# Side-chain requirements of an antibody Fv modelled against YtrA

A tyrosine near the amino terminus was the only aromatic residue in the largely helical site studied on the HTH-type transcriptional repressor YtrA from Oceanivirga. Around it lay a short loop and helical surfaces of aliphatic and charged side chains. All structures and binding outcomes described here were computed, not measured.

The target sequence was: MEFNNKSPIYIQIVDEIIDDIIKKKYVAGEKMISIRDLAVKYTINQNTAMKCLKELELLGIIENRRGIGYFLTEDSKKISSLKKEKVKTSIKNFIKDMSVAGFTKDEIIELIEKEYE

The starting antibody Fv was: VH: DVQLQESGPSLVKPSQTLSLTCSVTGDSIENGQGSWIRKFPGNRLEYMGYVIIYNLAVYNPSLKSRISITRDTSKNQYYLDLNSVTTEDTATYYCANLVNDYWGQGTLVTVSA VL: DIVLTQSPATLSVTPGNSVSLSCRASQSVNTDLHWYQQKSHESPRLLIKAASTLASGIPSRFSGSGSGTDFTLSINSVETEDFGMYFCQQDLVSPQTFGGGTKLEIK

Backbone model:
Amino acid sequence: MEFNNKSPIYIQIVDEIIDDIIKKKYVAGEKMISIRDLAVKYTINQNTAMKCLKELELLGIIENRRGIGYFLTEDSKKISSLKKEKVKTSIKNFIKDMSVAGFTKDEIIELIEKEYE
Amino acid sequence: DVQLQESGPSLVKPSQTLSLTCSVTGDSIENGQGSWIRKFPGNRLEYMGYVIIYNLAVYNPSLKSRISITRDTSKNQYYLDLNSVTTEDTATYYCANLVNDYWGQGTLVTVSA
Amino acid sequence: DIVLTQSPATLSVTPGNSVSLSCRASQSVNTDLHWYQQKSHESPRLLIKAASTLASGIPSRFSGSGSGTDFTLSINSVETEDFGMYFCQQDLVSPQTFGGGTKLEIK
């Protein structure tokens, strides 16, 4: 796993877990990756892995069941809102990149329509 | 150099919404954590909450029903909205990136009838 | 919420002398306790991270120690630029909390 140095490692891992949730690698109420397995997967210590899962719990995305582990929330509104926010962010970043490259709104729309054909 | 600058009203009437903007220059907020902290008269500091990627936020439970912290990466700004203010909300408000130890200069907001 | 109790509330010192400031947590924060300095009309500035790690650009006369519930900030040979407010802060347990502060003033 490769991390960039501009953001805390735990935020980068939280982002990847959110991406996995959105890609439906987890279903509502499913058991999430354990602290130990997360630490192995990303080659991080268990304290960092615990902080990542604790952050997701504070955000209401996962729930801790004592003695069992973390589970994806049953709150479908929360997951839908998260997906909407990630899509919005991707669109904003795309528009920013295209504007820097000199494309106008109409040119971007035309290019998008062509890719759907 | 990274700089954070708070802006907004210095006087707000009770029951109104306090809205502040934190403008960040010198670095992108895209992958950062933006925090709001306030200092009351008498030097008491209160951590209000933070926002990260995707406008995901964590709030101090004492403020949860009244607070909203958001961001706009296209403007490179963080925002604080605090609803239904009272005179007890009079404080100096700071935006900060506590991970990298960057603080705004603070803005005094007085809540007065 | 974790309450951080700082003592003394005010500490008067002659420049050149050494001082210690105390921060006590209502429950263990492990080493997730940080120290900030705030001078008059300035923003807070990080001095010590994680109980004992000196922040970048901070003079070596500052040091921190402690873990669990009892923490100390020490200043060896206080200089006139050191007068102001000192706050401890914990970020182990949400919500993050600050201590009530210690005012360091000239005797």

Binder residues carry the prefix H: (heavy chain) or L: (light chain), and target residues carry none. Numbering is sequential along each chain rather than by an antibody scheme. Each mutant was made from, and compared with, the parent, meaning the best design up to that point.

## CDR-H2 and the edge of CDR-L3

In the models, H:Tyr50→Val/H:Leu56→Ile rendered the binder far less sticky toward the target. In the parent's CDR-H2, H:Tyr50 hydrogen-bonded to Glu55, and H:Leu56 rested against Leu59 and Leu82. The mutant could not be placed reliably, so its contacts were unknown. Valine lacks tyrosine's reach and hydroxyl, a plausible cost, although the effects of the two edits could not be separated.

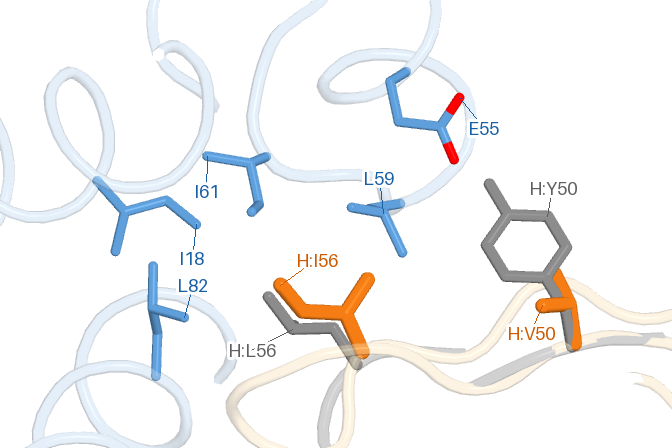
H:Tyr50→Val/H:Leu56→Ile laid onto the parent's pose, with old side chains in gray, new ones in orange, and target residues, including Glu55, Leu59 and Leu82, in blue. In every panel, a dashed line is a polar contact in that particular model; some don't hold up in repeat predictions, and the text doesn't count them.

L:Ser94→Gly, compared with the parent, was predicted to roughly preserve affinity, and was not adopted. This CDR-L3 serine lay against Leu58, which glycine only grazed. The small side chain apparently contributed little.

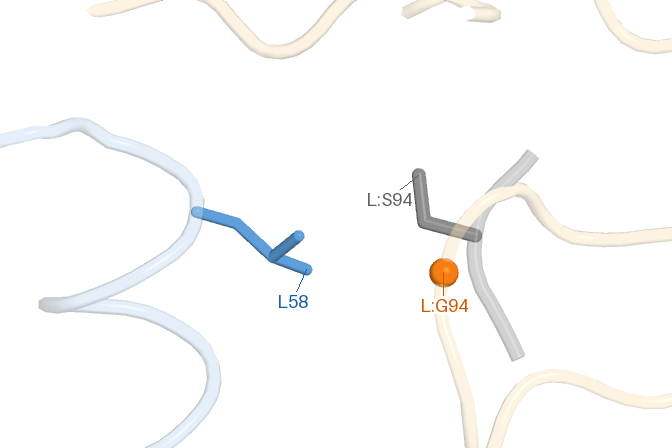
L:Ser94→Gly beside target Leu58.

The H:Leu56→Pro mutant was modelled as a far worse binder than the parent. No dependable arrangement emerged to show what became of leucine's contacts with Leu59 and Leu82. Proline is shorter and restricts the backbone, so it may have disturbed both the packing and the shape of CDR-H2.

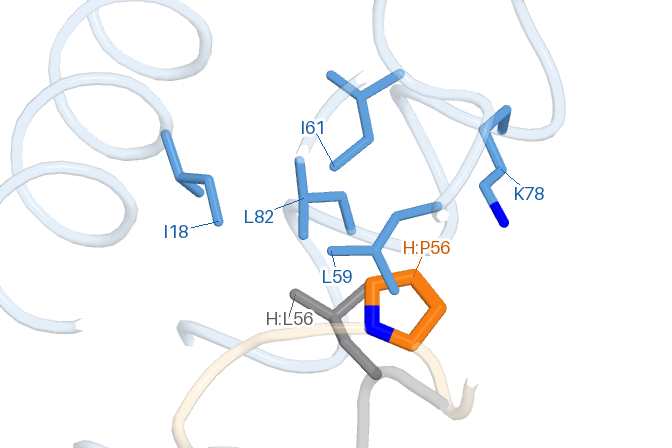
H:Leu56→Pro laid onto the parent's pose, near target Leu59, Ile61 and Leu82.

H:Leu56→Phe amounted to a large predicted setback. Again, a complex with leucine seated on Leu59 and Leu82 gave way to an uncertain one. Since phenylalanine is also nonpolar, the position seemed to depend on size and shape as well as hydrophobicity.

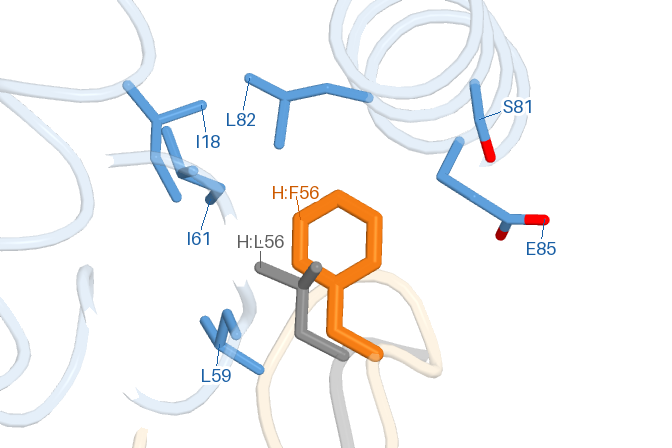
H:Leu56→Phe with target Ile18, Leu59, Leu82 and Glu85.

H:Tyr54→His was computed to make the binder less sticky toward the target. This CDR-H2 tyrosine hydrogen-bonded to Asp15 and lay against Asp15, Ile18, Glu85, Lys86 and Thr89. Histidine kept the hydrogen bond but packed only against Ile18 and Lys86, suggesting that the larger ring's coverage mattered. The starting design remained the parent.

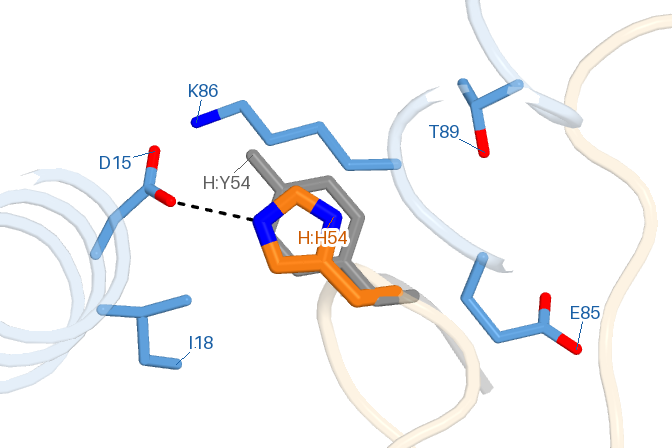
H:Tyr54→His among target Asp15, Ile18, Glu85, Lys86 and Thr89.

## CDR-H1 and the contacts around Glu55

Relative to the parent, H:Asn31→Lys was predicted to enhance affinity. In CDR-H1, asparagine had simply touched Ser7 in the target's loop, whereas lysine formed a backbone hydrogen bond with it. Meanwhile, H:Ile52 took over the contact with Leu59 from H:Leu56. Because the new bond involved backbone, the gain may have reflected better seating of the loop more than the added charge. The edit was carried forward.

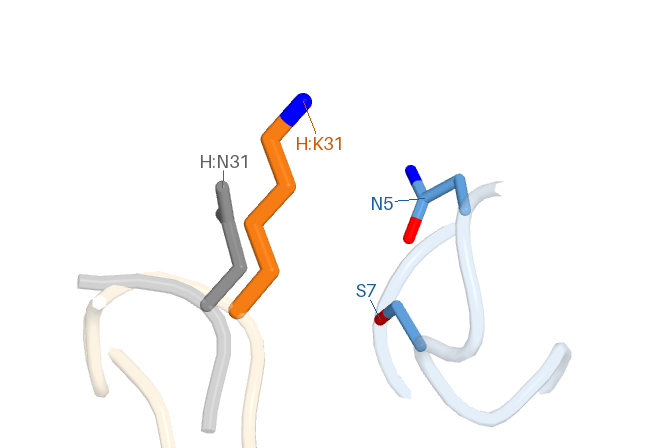
H:Asn31→Lys beside target Asn5 and Ser7.

The H:Tyr50→Leu/H:Val58→Ala mutant was expected to be a much poorer binder than the parent. H:Tyr50 had hydrogen-bonded to Glu55 and packed against it and Leu59, while H:Val58, also in CDR-H2, covered Leu58 and Leu59. The mutant's placement was unresolved. Removing the hydroxyl, shrinking the nonpolar cover, or both could have been responsible.

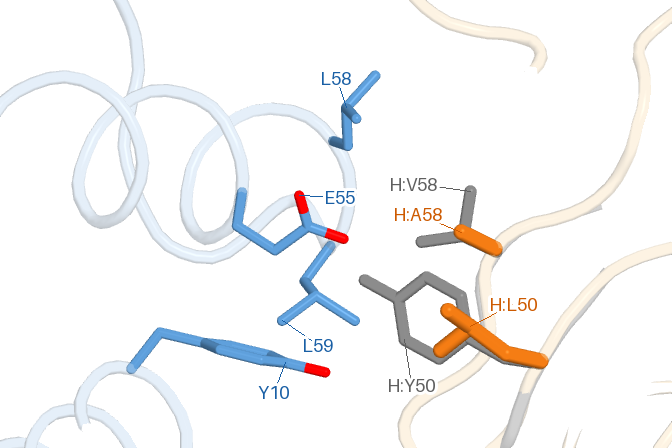
H:Tyr50→Leu/H:Val58→Ala laid onto the parent's pose, with target Tyr10, Glu55, Leu58 and Leu59.

For H:Gly32→Gln/L:Ser94→Phe, the computed result was an improvement. Glycine in CDR-H1 had scarcely reached Ile11, whereas glutamine hydrogen-bonded to the backbone of Lys6. Phenylalanine kept serine's contact with Leu58, presumably offering it a more suitable nonpolar surface. Elsewhere, H:Lys31 gained a salt bridge with Asp15 and H:Tyr54 reached Ile22 and Leu82, while L:Asp32 lost a salt bridge with Lys51. Neither edit could be credited alone, and both passed into the new parent.

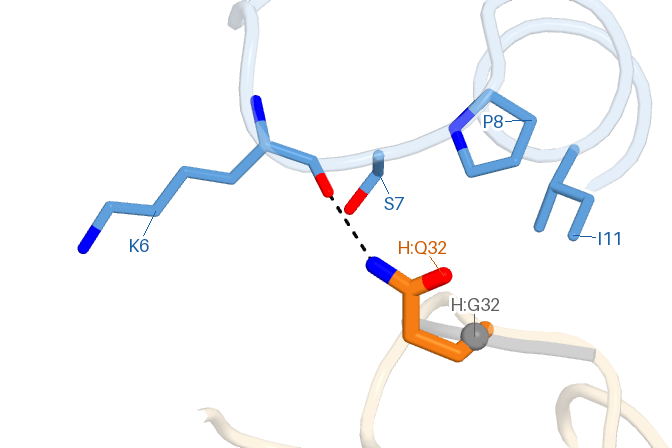
H:Gly32→Gln with target Lys6, Ser7, Pro8 and Ile11.

H:Tyr50→Asn left the modelled binder far less sticky toward the target. Tyrosine had packed against Glu55 and hydrogen-bonded to it, but asparagine held no lasting contact. The bonds from H:Lys31 and H:Gln32 to Ser7, Asp15 and Lys6 also disappeared, although H:Glu30 gained a hydrogen bond to Asn93. A short polar group was apparently no substitute for a hydroxyl held out on a ring, which may have helped to position the wider interface.

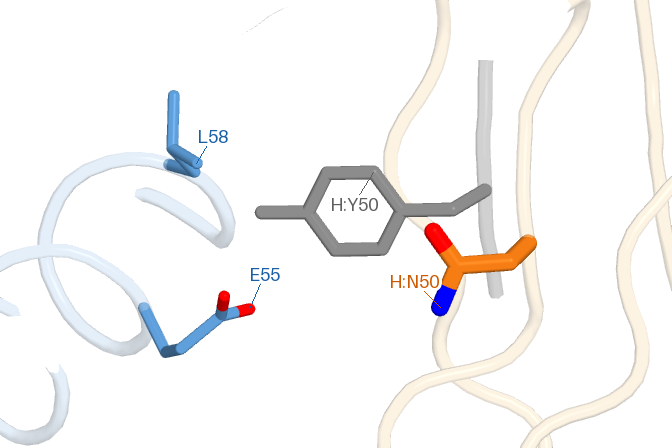
H:Tyr50→Asn near target Glu55 and Leu58.

## The nonpolar face of CDR-H2

H:Ile53→Gly/H:Leu56→Ile was predicted to reduce affinity sharply from the parent's level. H:Ile53 had lain across Ile11, Val14 and Asp15, and H:Leu56 against Leu82 and, once more, Leu59. The mutant yielded no trustworthy complex. Glycine removes a packing side chain and isoleucine moves a branch next to the backbone, and either might have unsettled the loop.

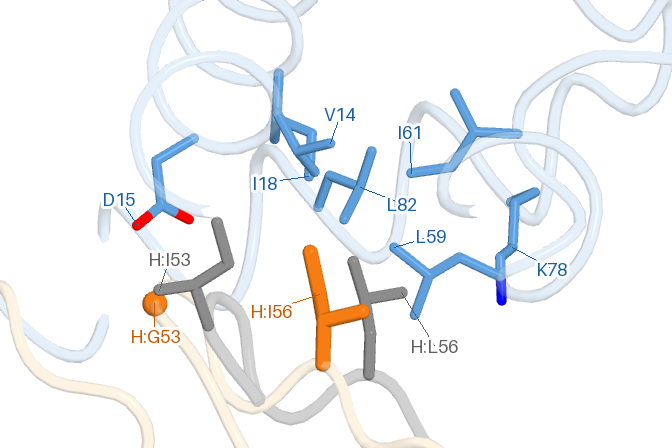
H:Ile53→Gly/H:Leu56→Ile with target Val14, Asp15, Leu59 and Leu82.

The H:Leu56→Tyr mutant was computed to be a far worse binder than the parent. Tyrosine retained Leu59 and Leu82, reached Ile18 and Glu85, and hydrogen-bonded to the backbone of Leu82. However, H:Ile53 lost Ile11, and H:Tyr54 left Ile18 and Ile22 while picking up Thr89. H:Val99 also gained Tyr10. The bulky ring probably made its contacts at the expense of its neighbours, so a residue that looked better connected could still weaken the design.

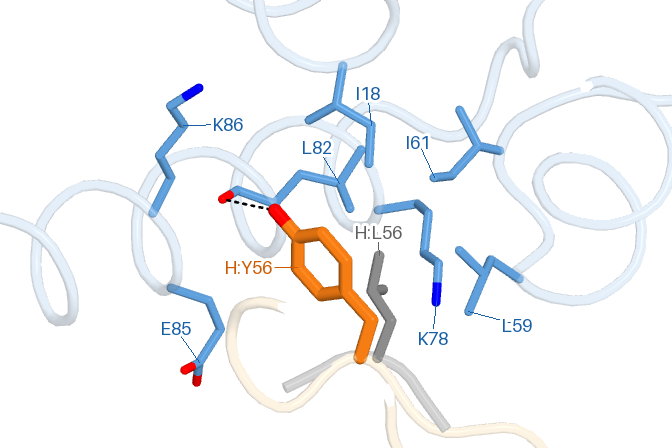
H:Leu56→Tyr among target Ile18, Leu59, Leu82 and Glu85.

H:Val58→Leu came out as a neutral change in the predictions and was not retained. Valine had touched Leu58 and Leu59, whereas leucine touched only Leu58. H:Ile52 lost Leu59 and L:Phe94 lost Leu58, but H:Asn55 gained a hydrogen bond to Glu85 and H:Leu56 reached Ile61. These shifts seemed to cancel.

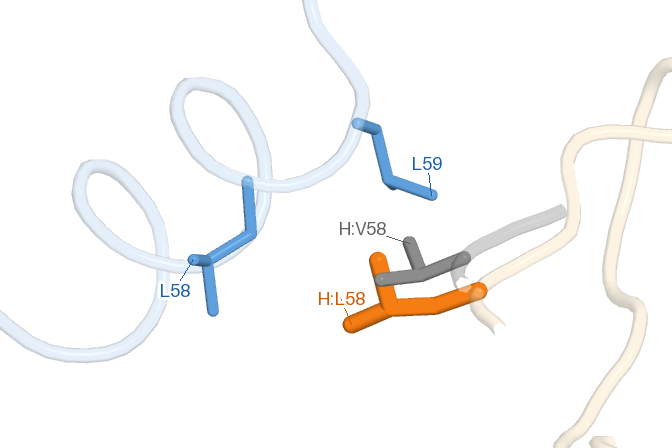
H:Val58→Leu beside target Leu58 and Leu59.

As modelled, H:Ile53→Leu/L:Phe94→Tyr made the binder about as sticky as before, and the parent was kept. Leucine reproduced isoleucine's packing against Ile11, Val14 and Asp15, and tyrosine met Leu58 as phenylalanine had. Both positions appeared to accept a close chemical relative.

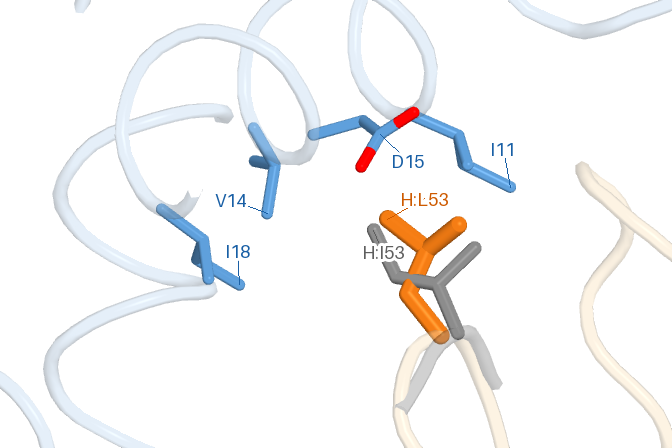
H:Ile53→Leu with target Ile11, Val14, Asp15 and Ile18.

Compared with the parent, H:Tyr54→Asp/H:Leu56→Val was expected to lower affinity greatly. H:Tyr54 had hydrogen-bonded to Asp15 and spanned Ile18, Ile22, Leu82 and Lys86, with H:Leu56 alongside on Leu59 and Leu82. No convincing binding geometry was found for the mutant. Both edits removed nonpolar surface, and aspartate may also have been repelled by Asp15.

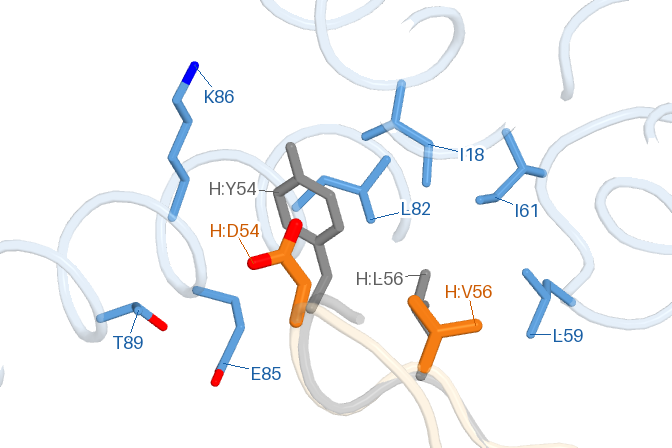
H:Tyr54→Asp/H:Leu56→Val laid onto the parent's pose, near target Ile18, Leu59, Leu82 and Lys86.

## CDR-H3 and the surrounding loops

The H:Ile53→Val/H:Val99→Asp mutant was predicted to be a better binder than the parent. In CDR-H3, H:Val99 had touched only Pro8. Aspartate kept that contact, packed against Tyr10 and hydrogen-bonded to it, a pairing that suits a carboxylate and a tyrosine hydroxyl. The smaller H:Val53 retained Asp15 but gave up Ile11 and Val14, and H:Tyr54 lost its hydrogen bond to Asp15. The new bond to Tyr10 may have outweighed these losses, but neither edit was tested alone. Both were carried forward.

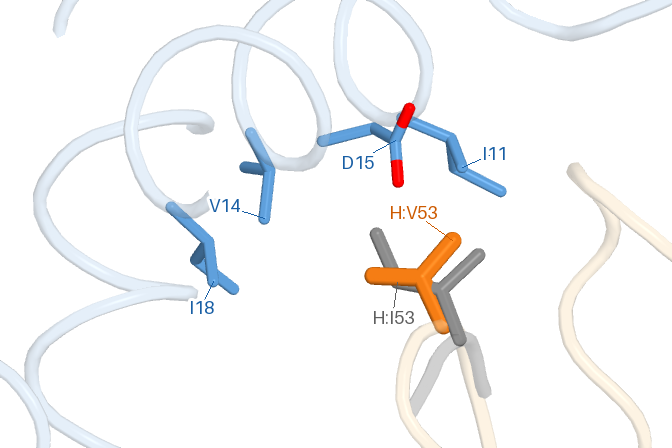
H:Ile53→Val with target Ile11, Val14, Asp15 and Ile18.

The computed effect of L:Leu92→Ala was neutral, and the edit was set aside. Neither leucine nor alanine at this CDR-L3 position consistently met the target, which probably explained the indifference.

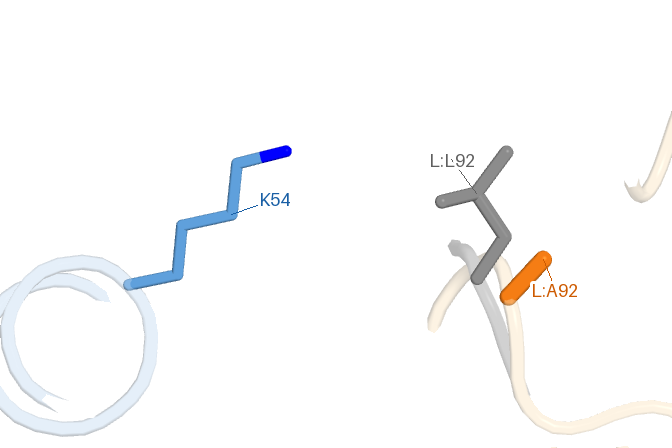
L:Leu92→Ala with target Lys54.

H:Tyr50→Asn/H:Tyr54→Arg was predicted to render the binder much less sticky toward the target. The edits removed the ring that engaged Glu55 and the ring that covered Ile18, Ile22, Leu82 and Lys86, and the mutant's position remained uncertain. Arginine seemed ill suited to that mostly nonpolar patch, but H:Tyr50→Asn had already been very costly alone, so arginine's share was unknown.

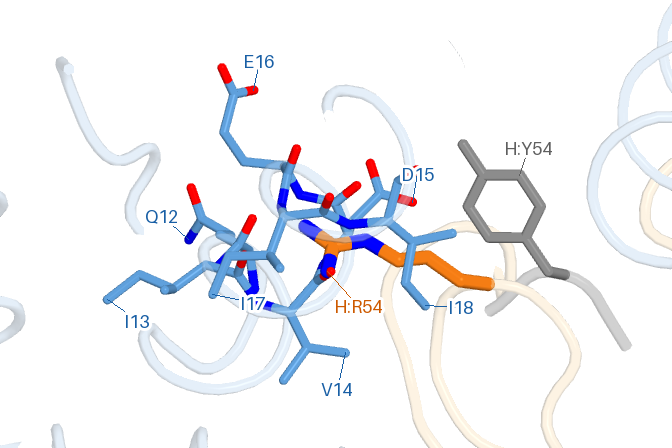
H:Tyr54→Arg laid onto the parent's pose, near target Val14, Asp15 and Ile18.

H:Val58→Ile/H:Asp99→Phe, compared with the parent, was computed to reduce affinity greatly. Isoleucine kept valine's contacts with Leu58 and Leu59. Phenylalanine stayed on Pro8 but exchanged aspartate's hold on Tyr10 for packing against Lys6 and Ser7. H:Lys31 and H:Gln32 lost their bonds to Ser7, Asp15 and Lys6. A new salt bridge from H:Asp27 to Lys6, and contacts from H:Tyr54 and H:Asn55 to Glu85, did not compensate. The ring may have displaced CDR-H1 from the target's loop, although a contribution from isoleucine could not be excluded.

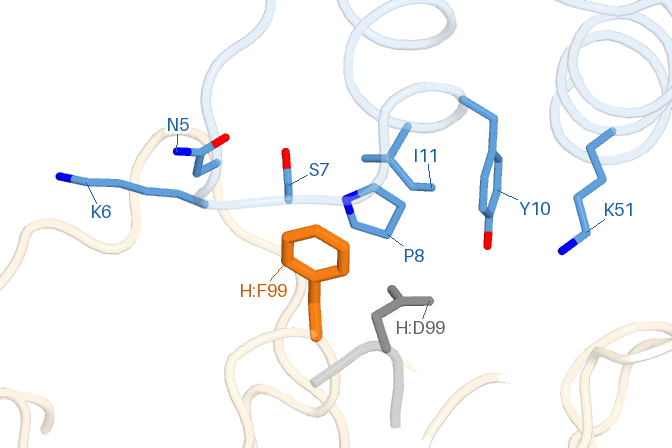
H:Asp99→Phe among target Lys6, Ser7, Pro8 and Tyr10.

## The interface as a whole

The best design overall carried H:Asn31→Lys/H:Gly32→Gln/H:Ile53→Val/H:Val99→Asp/L:Ser94→Phe. It was predicted to bind far better than the starting Fv, and its interface was modelled with confidence.

Its sequence was: VH: DVQLQESGPSLVKPSQTLSLTCSVTGDSIEKQQGSWIRKFPGNRLEYMGYVIVYNLAVYNPSLKSRISITRDTSKNQYYLDLNSVTTEDTATYYCANLDNDYWGQGTLVTVSA VL: DIVLTQSPATLSVTPGNSVSLSCRASQSVNTDLHWYQQKSHESPRLLIKAASTLASGIPSRFSGSGSGTDFTLSINSVETEDFGMYFCQQDLVFPQTFGGGTKLEIK

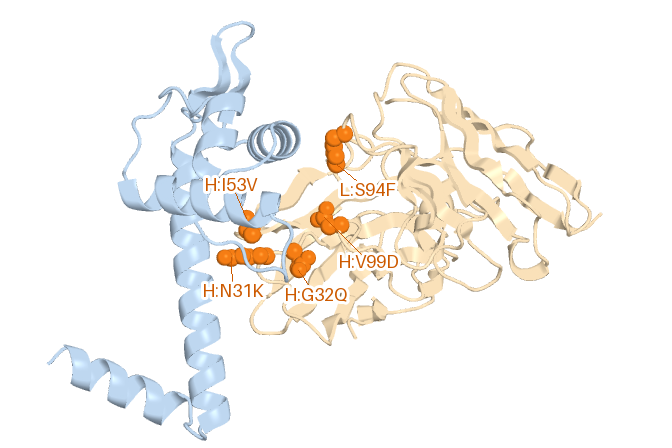
The whole final complex, with the target in pale blue, the binder in pale orange, and side chains that differ from the start as orange spheres.

The predictions favored an interface carried by the heavy chain and centred on CDR-H2. They called for tyrosine at H:50 to reach Glu55, a broad tyrosine ring at H:54 over Ile18, Ile22, Leu82 and Lys86, and leucine at H:56 against Leu59 and Leu82. The flanking positions were more permissive: valine, isoleucine or leucine served at H:53, valine or leucine at H:58, and phenylalanine or tyrosine at L:94.

Toward the target's amino terminus, the favored designs were polar. H:Lys31 engaged Ser7 and Asp15, H:Gln32 bonded to the backbone of Lys6, and H:Asp99 joined the unedited H:Gln33 in hydrogen-bonding to Tyr10. Of these choices, only the lysine was supported by an isolated edit.

The predictions argued most directly against smaller replacements for either CDR-H2 tyrosine, and against proline or an aromatic ring at H:56. Isoleucine or valine at H:56, glycine at H:53, alanine at H:58 and phenylalanine at H:99 were also suspect, though each appeared only in paired edits. Extra bulk was disfavored where its new contacts came at the cost of the packing of H:Tyr54 or the polar bonds of CDR-H1.